The target is a Y4mF family transcriptional regulator from Alteromonadales.

Target sequence: MLLEAKDTKTIGRIAKIVRQQQELDQTTAGAFAGCGINFVSQFENGKPTVQLEKALNVLNALGIRVYLDIPDSVSSNKLTELTGQSNHE

Starting nanobody, numbered sequentially along its chain: QVKLEESGGGLVQAGGSLRLSCAASGSISSIEWMGWFRQAPGKEREFVADILLSDGTTYYADSVKGRFTIYRDNYKNTVYLQMNSLKPEDTAVYYCNAFEEDDDYGYWGQGTQVTVSS

Predicted starting complex, target first:
């Protein structure tokens, strides 16, 4: 399922819901993501100044994949070179 | 090492007020944030509020905004949580927490019980 997440508050709430449905406490989820309960709690509460890399690590540890919906006007060849992905796949 | 000592908990009627205190001692020069979490029976521990000791910037959980105020003393080694308009759902053990911004675990106090009766 893809959800639009416009701000830290929305992203944090999504992470909390997914974590709780997996029956993980914040300490355990943090351990999977390589961070502590302080970070997980602040991230889930939507604190706007959290470290982006830690936020992505938490999302990834919960099985949440992050996608960027790129405007159609942007050349896909340059983006494919950056990510190593190819349309020929 | 850092030690955190909470005080100020107790029993209060709904609509009442309490002030929690947390005094930090030991190797406190590296501590950047202090704050409060709480844990109600049968629920996970949840963030309440924190404060950046250097400039006083604060953050609150939505459930306590407008009712709770976190602030620090002039020596930056004690933080307070003023809890107003208390509700029965605020009943919990309140834990003081202190940490560096990059420290994922920090230091924790032993907790102080707050009970709000209707």
């Amino acid at each position: 399922m893809l959800l639009e997440a416009k701000d830290t508050k929305t992203i944090g709430r999504i992470a909390k819901i997914v974590r709780q449905q997996q029956e993980l406490d914040q300490t355990t989820a943090g351990a999977f993501a390589g961070c502590g309960i302080n970070f997980v709690s602040q991230f889930e509460n939507g604190k706007p100044t959290v470290q982006l890399e830690k936020a992505l690590n938490v999302l990834n540890a919960l099985g949440i994949r992050v996608y960027l919906d790129i405007p159609d006007s942007v050349s896909s060849n340059k983006l494919t070179e950056l990510t190593g992905q190819s349309n020929h796949e | 090492q850092v030690k955190l000592e909470e005080s100020g908990g107790g029993l209060v009627q709904a609509g009442g007020s309490l002030r929690l205190s947390c005094a930090a001692s030991g190797s406190i020069s590296s501590i950047e944030w202090m704050g409060w979490f709480r844990q109600a029976p049968g629920k996970e521990r949840e963030f309440v509020a924190d404060i950046l000791l250097s400039d006083g910037t604060t953050y609150y959980a939505d459930s306590v905004k407008g009712r709770f105020t976190i602030y620090r003393d002039n020596y930056k080694n004690t933080v307070y949580l003023q809890m107003n308009s208390l509700k029965p759902e605020d009943t919990a053990v309140y834990y003081c927490n202190a940490f560096e911004e990059d420290d994922d675990y920090g230091y924790w106090g032993q907790g102080t019980q707050v009970t709000v009766s209707s």

None of these binders has been made or tested, so every structure and every effect on binding is a computed prediction.

What happens when the nanobody takes the substitution Y59L in CDR2? The design is expected to be a stronger binder. The starting nanobody cannot be placed reliably on the target, whereas this one settles with Leu59 against the target's Gln42 and Lys47. A branched, nonpolar side chain probably suits the hydrocarbon stems of these polar residues. This design becomes the template, the best so far and the basis for further substitutions.

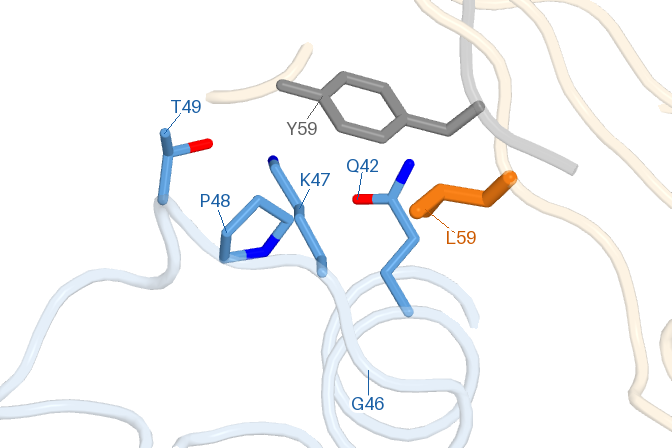
Y59L near the target's Gln42 and Lys47, with the old side chain in gray, the new one in orange and target residues in blue. These views use one predicted model apiece and draw its polar contacts as dashes; the description keeps to bonds found in a majority of the models.

How does W33Q in CDR1 compare with that template? It is predicted to weaken binding. Trp33 rests against the same target pair, Gln42 and Lys47, and with glutamine there the binding position becomes uncertain. A flexible amide presumably cannot replace the broad face of the indole ring.

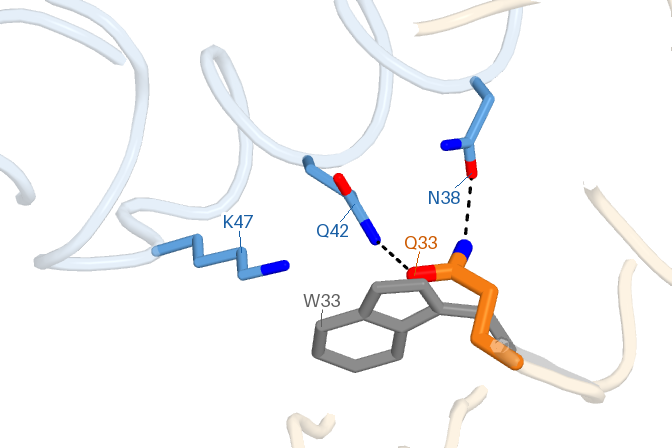
W33Q with the target's Asn38, Gln42 and Lys47.

What about N97E, in CDR3? This design is a much poorer predicted binder. Asn97 only grazes the target's Asn38, yet with glutamate no dependable complex emerges. So light a contact hardly explains the loss, though a longer, charged side chain may be difficult to accommodate here.

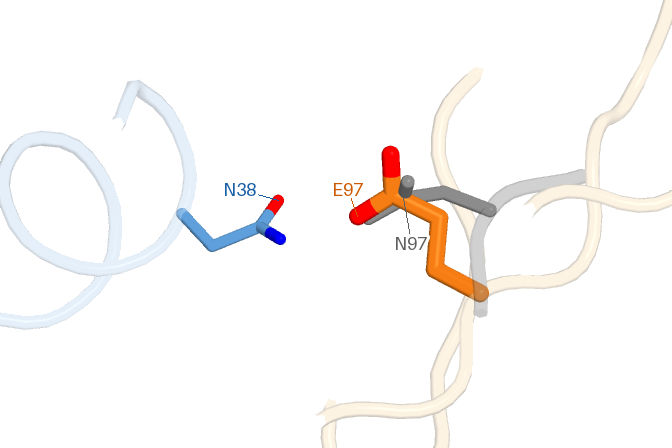
N97E beside the target's Asn38.

What does a negative charge do in CDR2, through L59E? The result is expected to be a weaker binder. Glutamate might in principle pair with the target's Lys47, but the model finds no clear arrangement. Leucine's nonpolar contact with that lysine and Gln42 seems to be worth more than a possible charge pair.

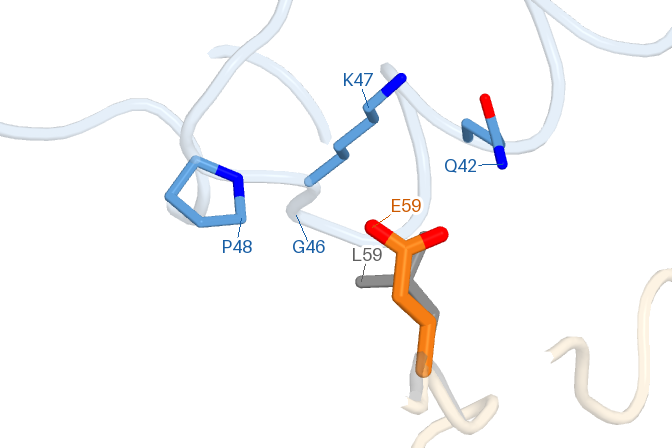
L59E laid onto the template's pose, near the target's Gln42 and Lys47.

And if CDR3 trades a charge for a ring, with E101F? Binding is predicted to weaken sharply. Glu101 forms a salt bridge with the target's Lys47, which phenylalanine cannot do, and the design loses its defined placement. The lysine appears to need an acidic partner for its tip as well as cover for its stem.

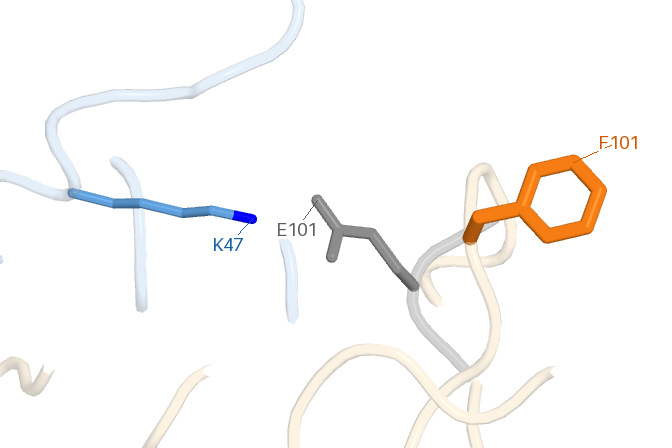
E101F beside the target's Lys47.

How does the nanobody fare with L59H? It is expected to be a much weaker binder. Leucine's contacts with the target's Gln42 and Lys47 give way to an unresolved interface. Histidine is flat and polar, and likely a poor match for a spot that accepts a branched hydrocarbon.

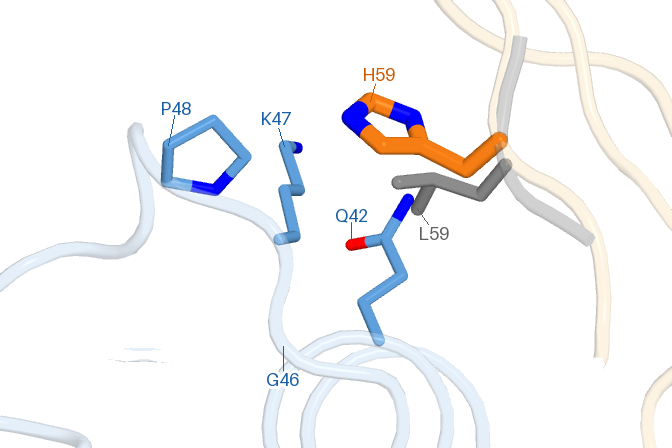
L59H near the target's Gln42, Gly46 and Lys47.

What comes of D102Y in CDR3? Predicted binding is essentially unchanged. Asp102 hydrogen-bonds to the target's Gln51, while tyrosine leans against that residue instead, and the nanobody's framework Glu44 gains a hydrogen bond to the backbone of target Gln26. The gains and the loss may simply cancel. The template keeps its aspartate.

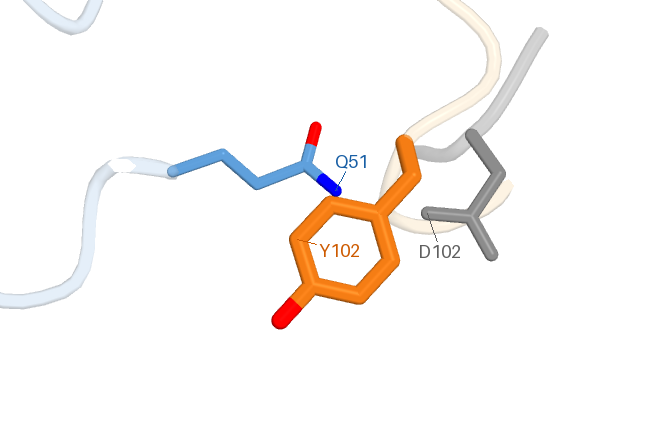
D102Y beside the target's Gln51.

Where does W33P leave the design? It is a far poorer predicted binder. The ring that lay against the target's Gln42 and Lys47 is gone, and no trustworthy pose remains. Proline offers little reach, and it may also distort CDR1 by restricting the backbone and removing an amide hydrogen.

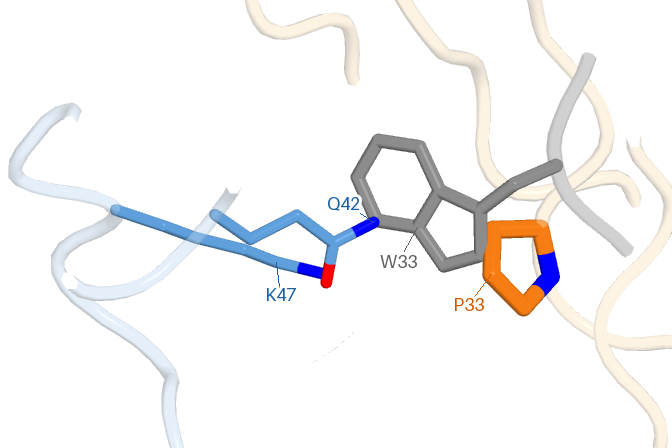
W33P with the target's Gln42 and Lys47.

What is the effect of L59N? The substitution is predicted to weaken binding. Asparagine is close to leucine in shape but polar, and where leucine meets the target's Gln42 and Lys47, it yields no settled interface. This suggests that nonpolar character matters here along with size.

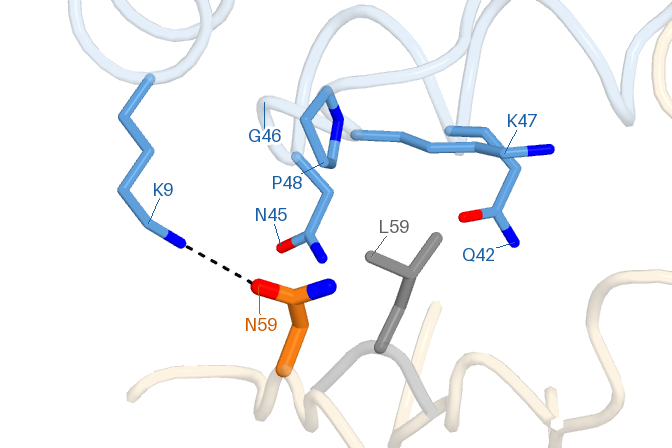
L59N near the target's Gln42, Asn45 and Lys47.

What if an acidic side chain in CDR1 is shortened, as in E32D? The design is a better predicted binder. Neither Glu32 nor Asp32 keeps a lasting contact with the target. The one new encounter puts the nanobody's Lys65 near target Arg13, two positive charges that should repel, so the contacts do not explain the gain. The design, carrying Y59L and E32D, becomes the template.

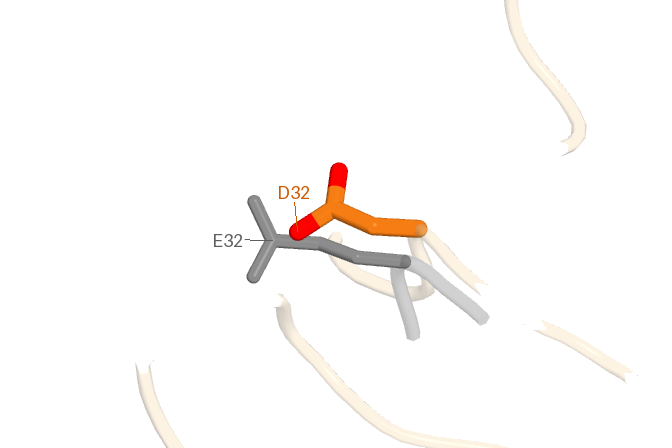
E32D, with no target residue close enough to be drawn.

How does this template respond to L59F? Binding is predicted to weaken greatly. Leucine sits against the target's Gln42 and Lys47, but the phenylalanine design cannot be positioned with any assurance. Being nonpolar is apparently not enough, and a larger, rigid ring may fit this surface badly.

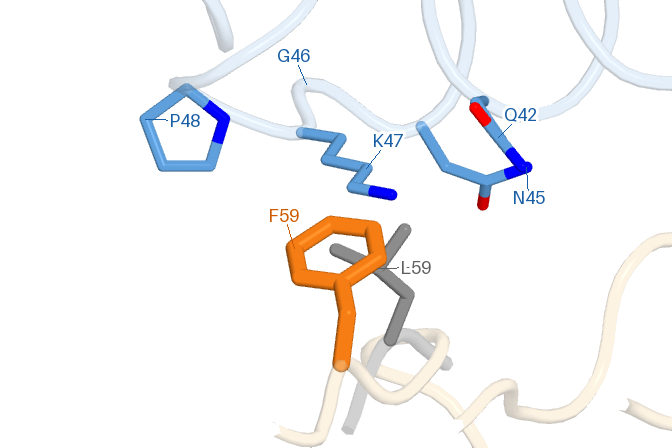
L59F near the target's Gln42, Asn45 and Lys47.

What does one added hydroxyl do in CDR3, with F99Y? It gives a poorer predicted binder. Phe99 lies across the target's Asn38 and Gln42. Tyrosine still touches Gln42 and adds a hydrogen bond to it, but no longer rests on Asn38. The new bond seemingly fails to repay the lost contact and the cost of taking a hydroxyl out of water.

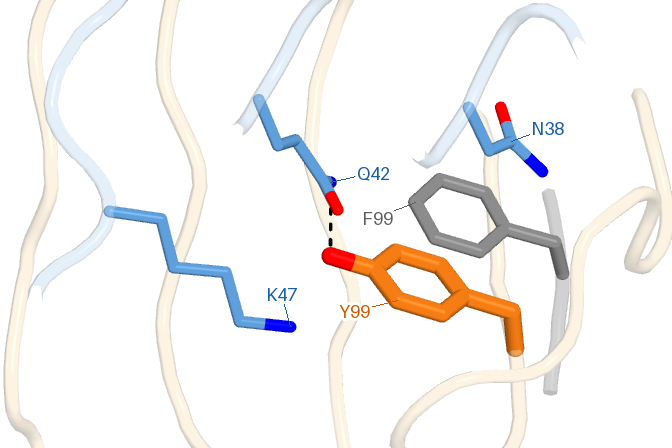
F99Y with the target's Asn38, Gln42 and Lys47.

What happens with W33Y in CDR1? This substitution is predicted to strengthen binding. Tryptophan's contact with the target's Gln42 and Lys47 is replaced by a hydrogen bond from Tyr33 to Lys47, and the nanobody's Leu59 now also reaches target Asn45. Tyrosine plausibly keeps the benefit of a large ring while offering the lysine a polar partner. W33Y joins Y59L and E32D in the template.

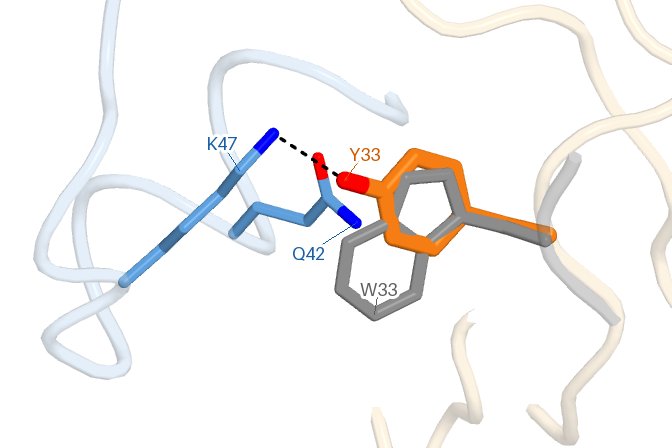
W33Y with the target's Gln42 and Lys47.

How about D103L, which removes a charge from CDR3? The design is expected to be a stronger binder. Neither side chain engages the target consistently, and the neighboring Asp104 actually loses its close fit against target Gly36. The contacts leave the gain unexplained, although thinning a run of acidic residues might change how the loop sits. D103L is carried into the template.

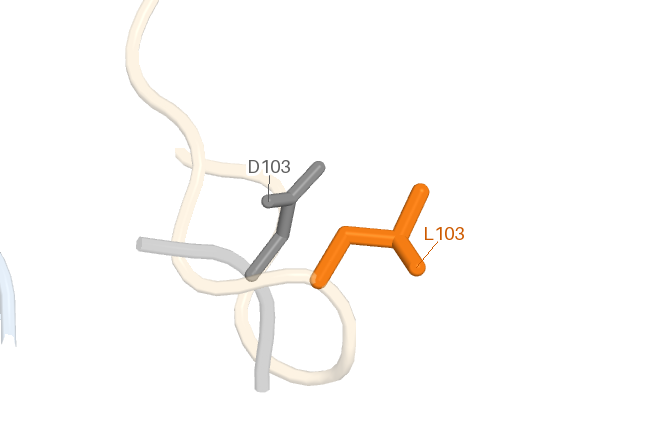
D103L, with no target residue close enough to be drawn.

What follows from Y33H? The design is a much poorer predicted binder. Tyr33 hydrogen-bonds to the target's Lys47, whereas histidine leaves the nanobody without a well-defined place on the target. Its small ring may lack both tyrosine's reach and tryptophan's surface, so aromatic character alone does not seem to suffice.

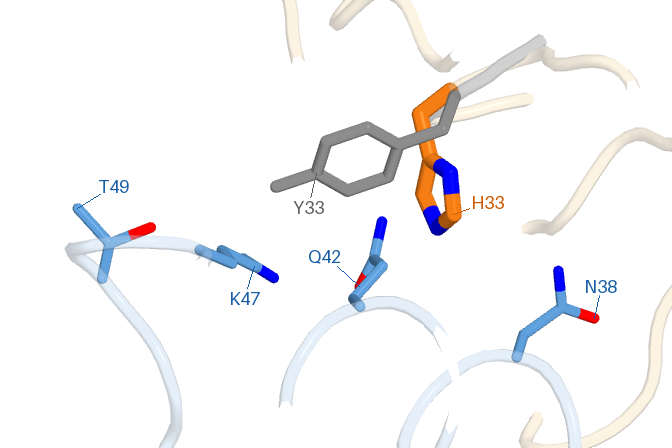
Y33H laid onto the template's pose, near the target's Gln42 and Lys47.

What does F99L do? It is predicted to weaken binding severely. Phenylalanine spans the target's Asn38 and Gln42, and with leucine the pose is no longer reliable. Taken with the tyrosine design, this suggests that the position needs a flat ring with no polar tip.

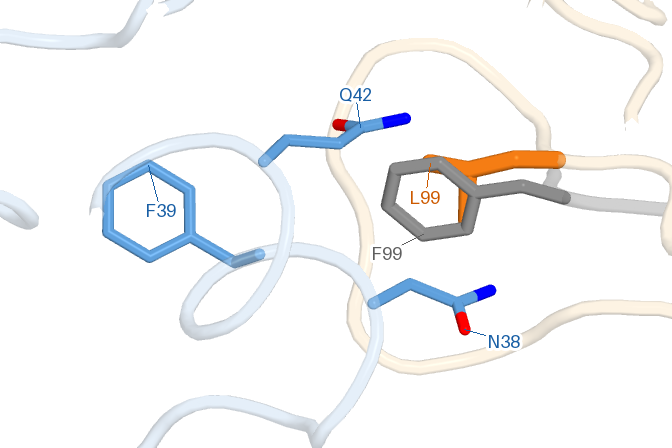
F99L with the target's Asn38, Phe39 and Gln42.

And exchanging an acid for its amide in CDR3, with D104N? The resulting design is expected to be a weaker binder. Asp104 touches the target's Cys35 and hydrogen-bonds to the backbone of Gly36. Asparagine keeps the first contact but loses the second, probably because a neutral amide accepts a backbone hydrogen less readily than a carboxylate does.

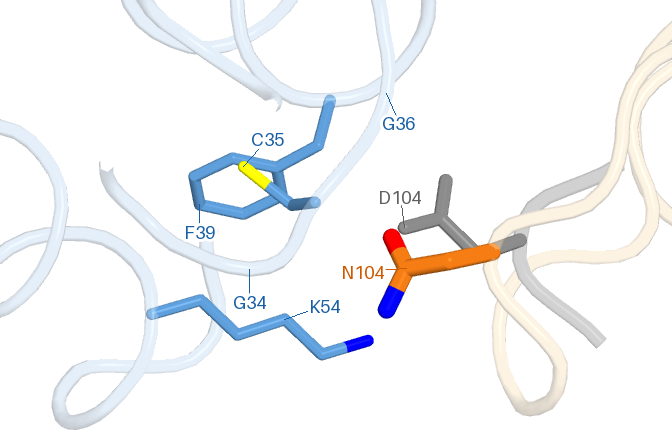
D104N near the target's Cys35, Gly36 and Lys54.

What does a positive charge bring to CDR2, through L59R? It makes a far poorer predicted binder. Leu59 contacts the target's Gln42, Asn45 and Lys47, while arginine retains only Lys47. In addition, the nanobody's Phe47 comes away from target Ser41, and its Asp50 loses a hydrogen bond to target Gln42. A long, positive side chain beside a lysine likely unsettles the whole patch.

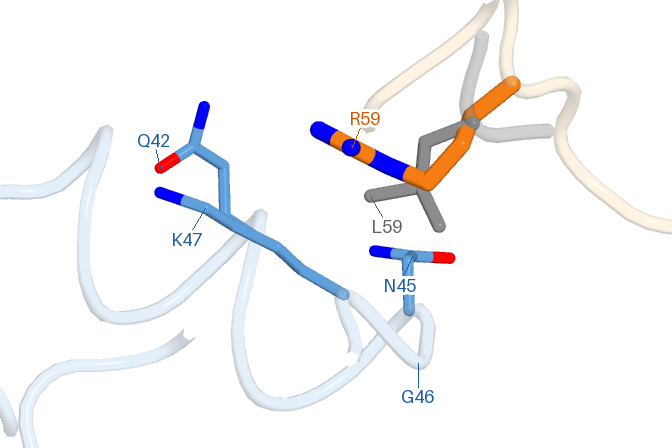
L59R near the target's Gln42, Asn45 and Lys47.

How does L59F fare now that the template includes Tyr33 and Leu103? It is again predicted to weaken binding, though less drastically. The ring keeps leucine's contacts with the target's Asn45 and Lys47 but exchanges Gln42 for Gly46. The nanobody's Asp50 and Asp62 gain salt bridges to target Lys47 and Lys9, respectively. However, its Tyr33 loses the hydrogen bond to Lys47, and its Phe37 and Phe47 lift off target Ile37 and Ser41. The ring seems to shift the nanobody, at a cost the new charge pairs do not cover.

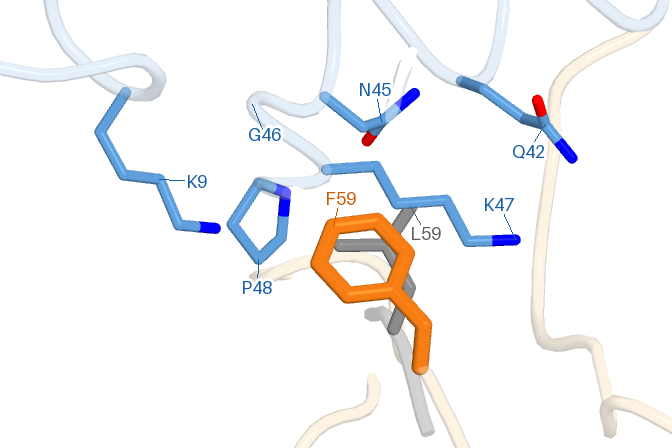
L59F near the target's Gln42, Asn45, Gly46 and Lys47.

The best design overall therefore combines E32D, W33Y, Y59L and D103L. It is expected to be a much stronger binder than the starting nanobody, although its interface is modeled with only moderate confidence.

Final sequence: QVKLEESGGGLVQAGGSLRLSCAASGSISSIDYMGWFRQAPGKEREFVADILLSDGTTLYADSVKGRFTIYRDNYKNTVYLQMNSLKPEDTAVYYCNAFEEDLDYGYWGQGTQVTVSS

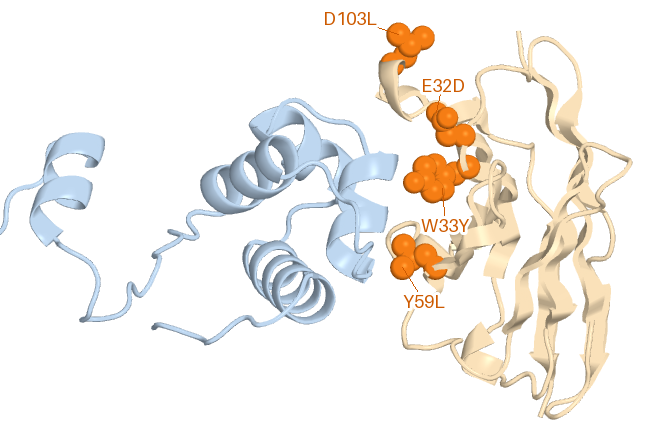
The final complex, with the target in pale blue, the nanobody in pale orange and the side chains that differ from the start as orange spheres.

So what does this target want from a binder? The predictions favor close engagement of its Asn38, Gln42, Asn45 and Lys47. On the nanobody, that means a branched, nonpolar leucine at 59 and a plain phenyl ring at 99. It also means a large aromatic at 33, preferably tyrosine, and glutamate at 101, so that the target's Lys47 receives both a hydrogen bond and a salt bridge. Asn97 supplies a small neutral amide that hydrogen-bonds to target Asn38 in the final model, and Asp104 supplies a carboxylate for the backbone of target Gly36.

Other modeled contacts were never probed by substitution. The nanobody's Phe37 and Phe47 cover the target's Ile37, Ser41 and Asn45, and its Asp50 hydrogen-bonds to Gln42. Its Glu44 and Asp62 pair with target Arg19 and Arg13, while its Lys65 sits near the like charge of target Lys9. Asp32 and Leu103 are favored without any evident contact, and position 102 accepts aspartate or tyrosine.

The predictions argue against polar, charged or aromatic side chains at 59, against glutamine, proline or histidine at 33, and against glutamate at 97. They also disfavor adding a hydroxyl or removing the ring at 99, and giving up the negative charge at 101 or 104.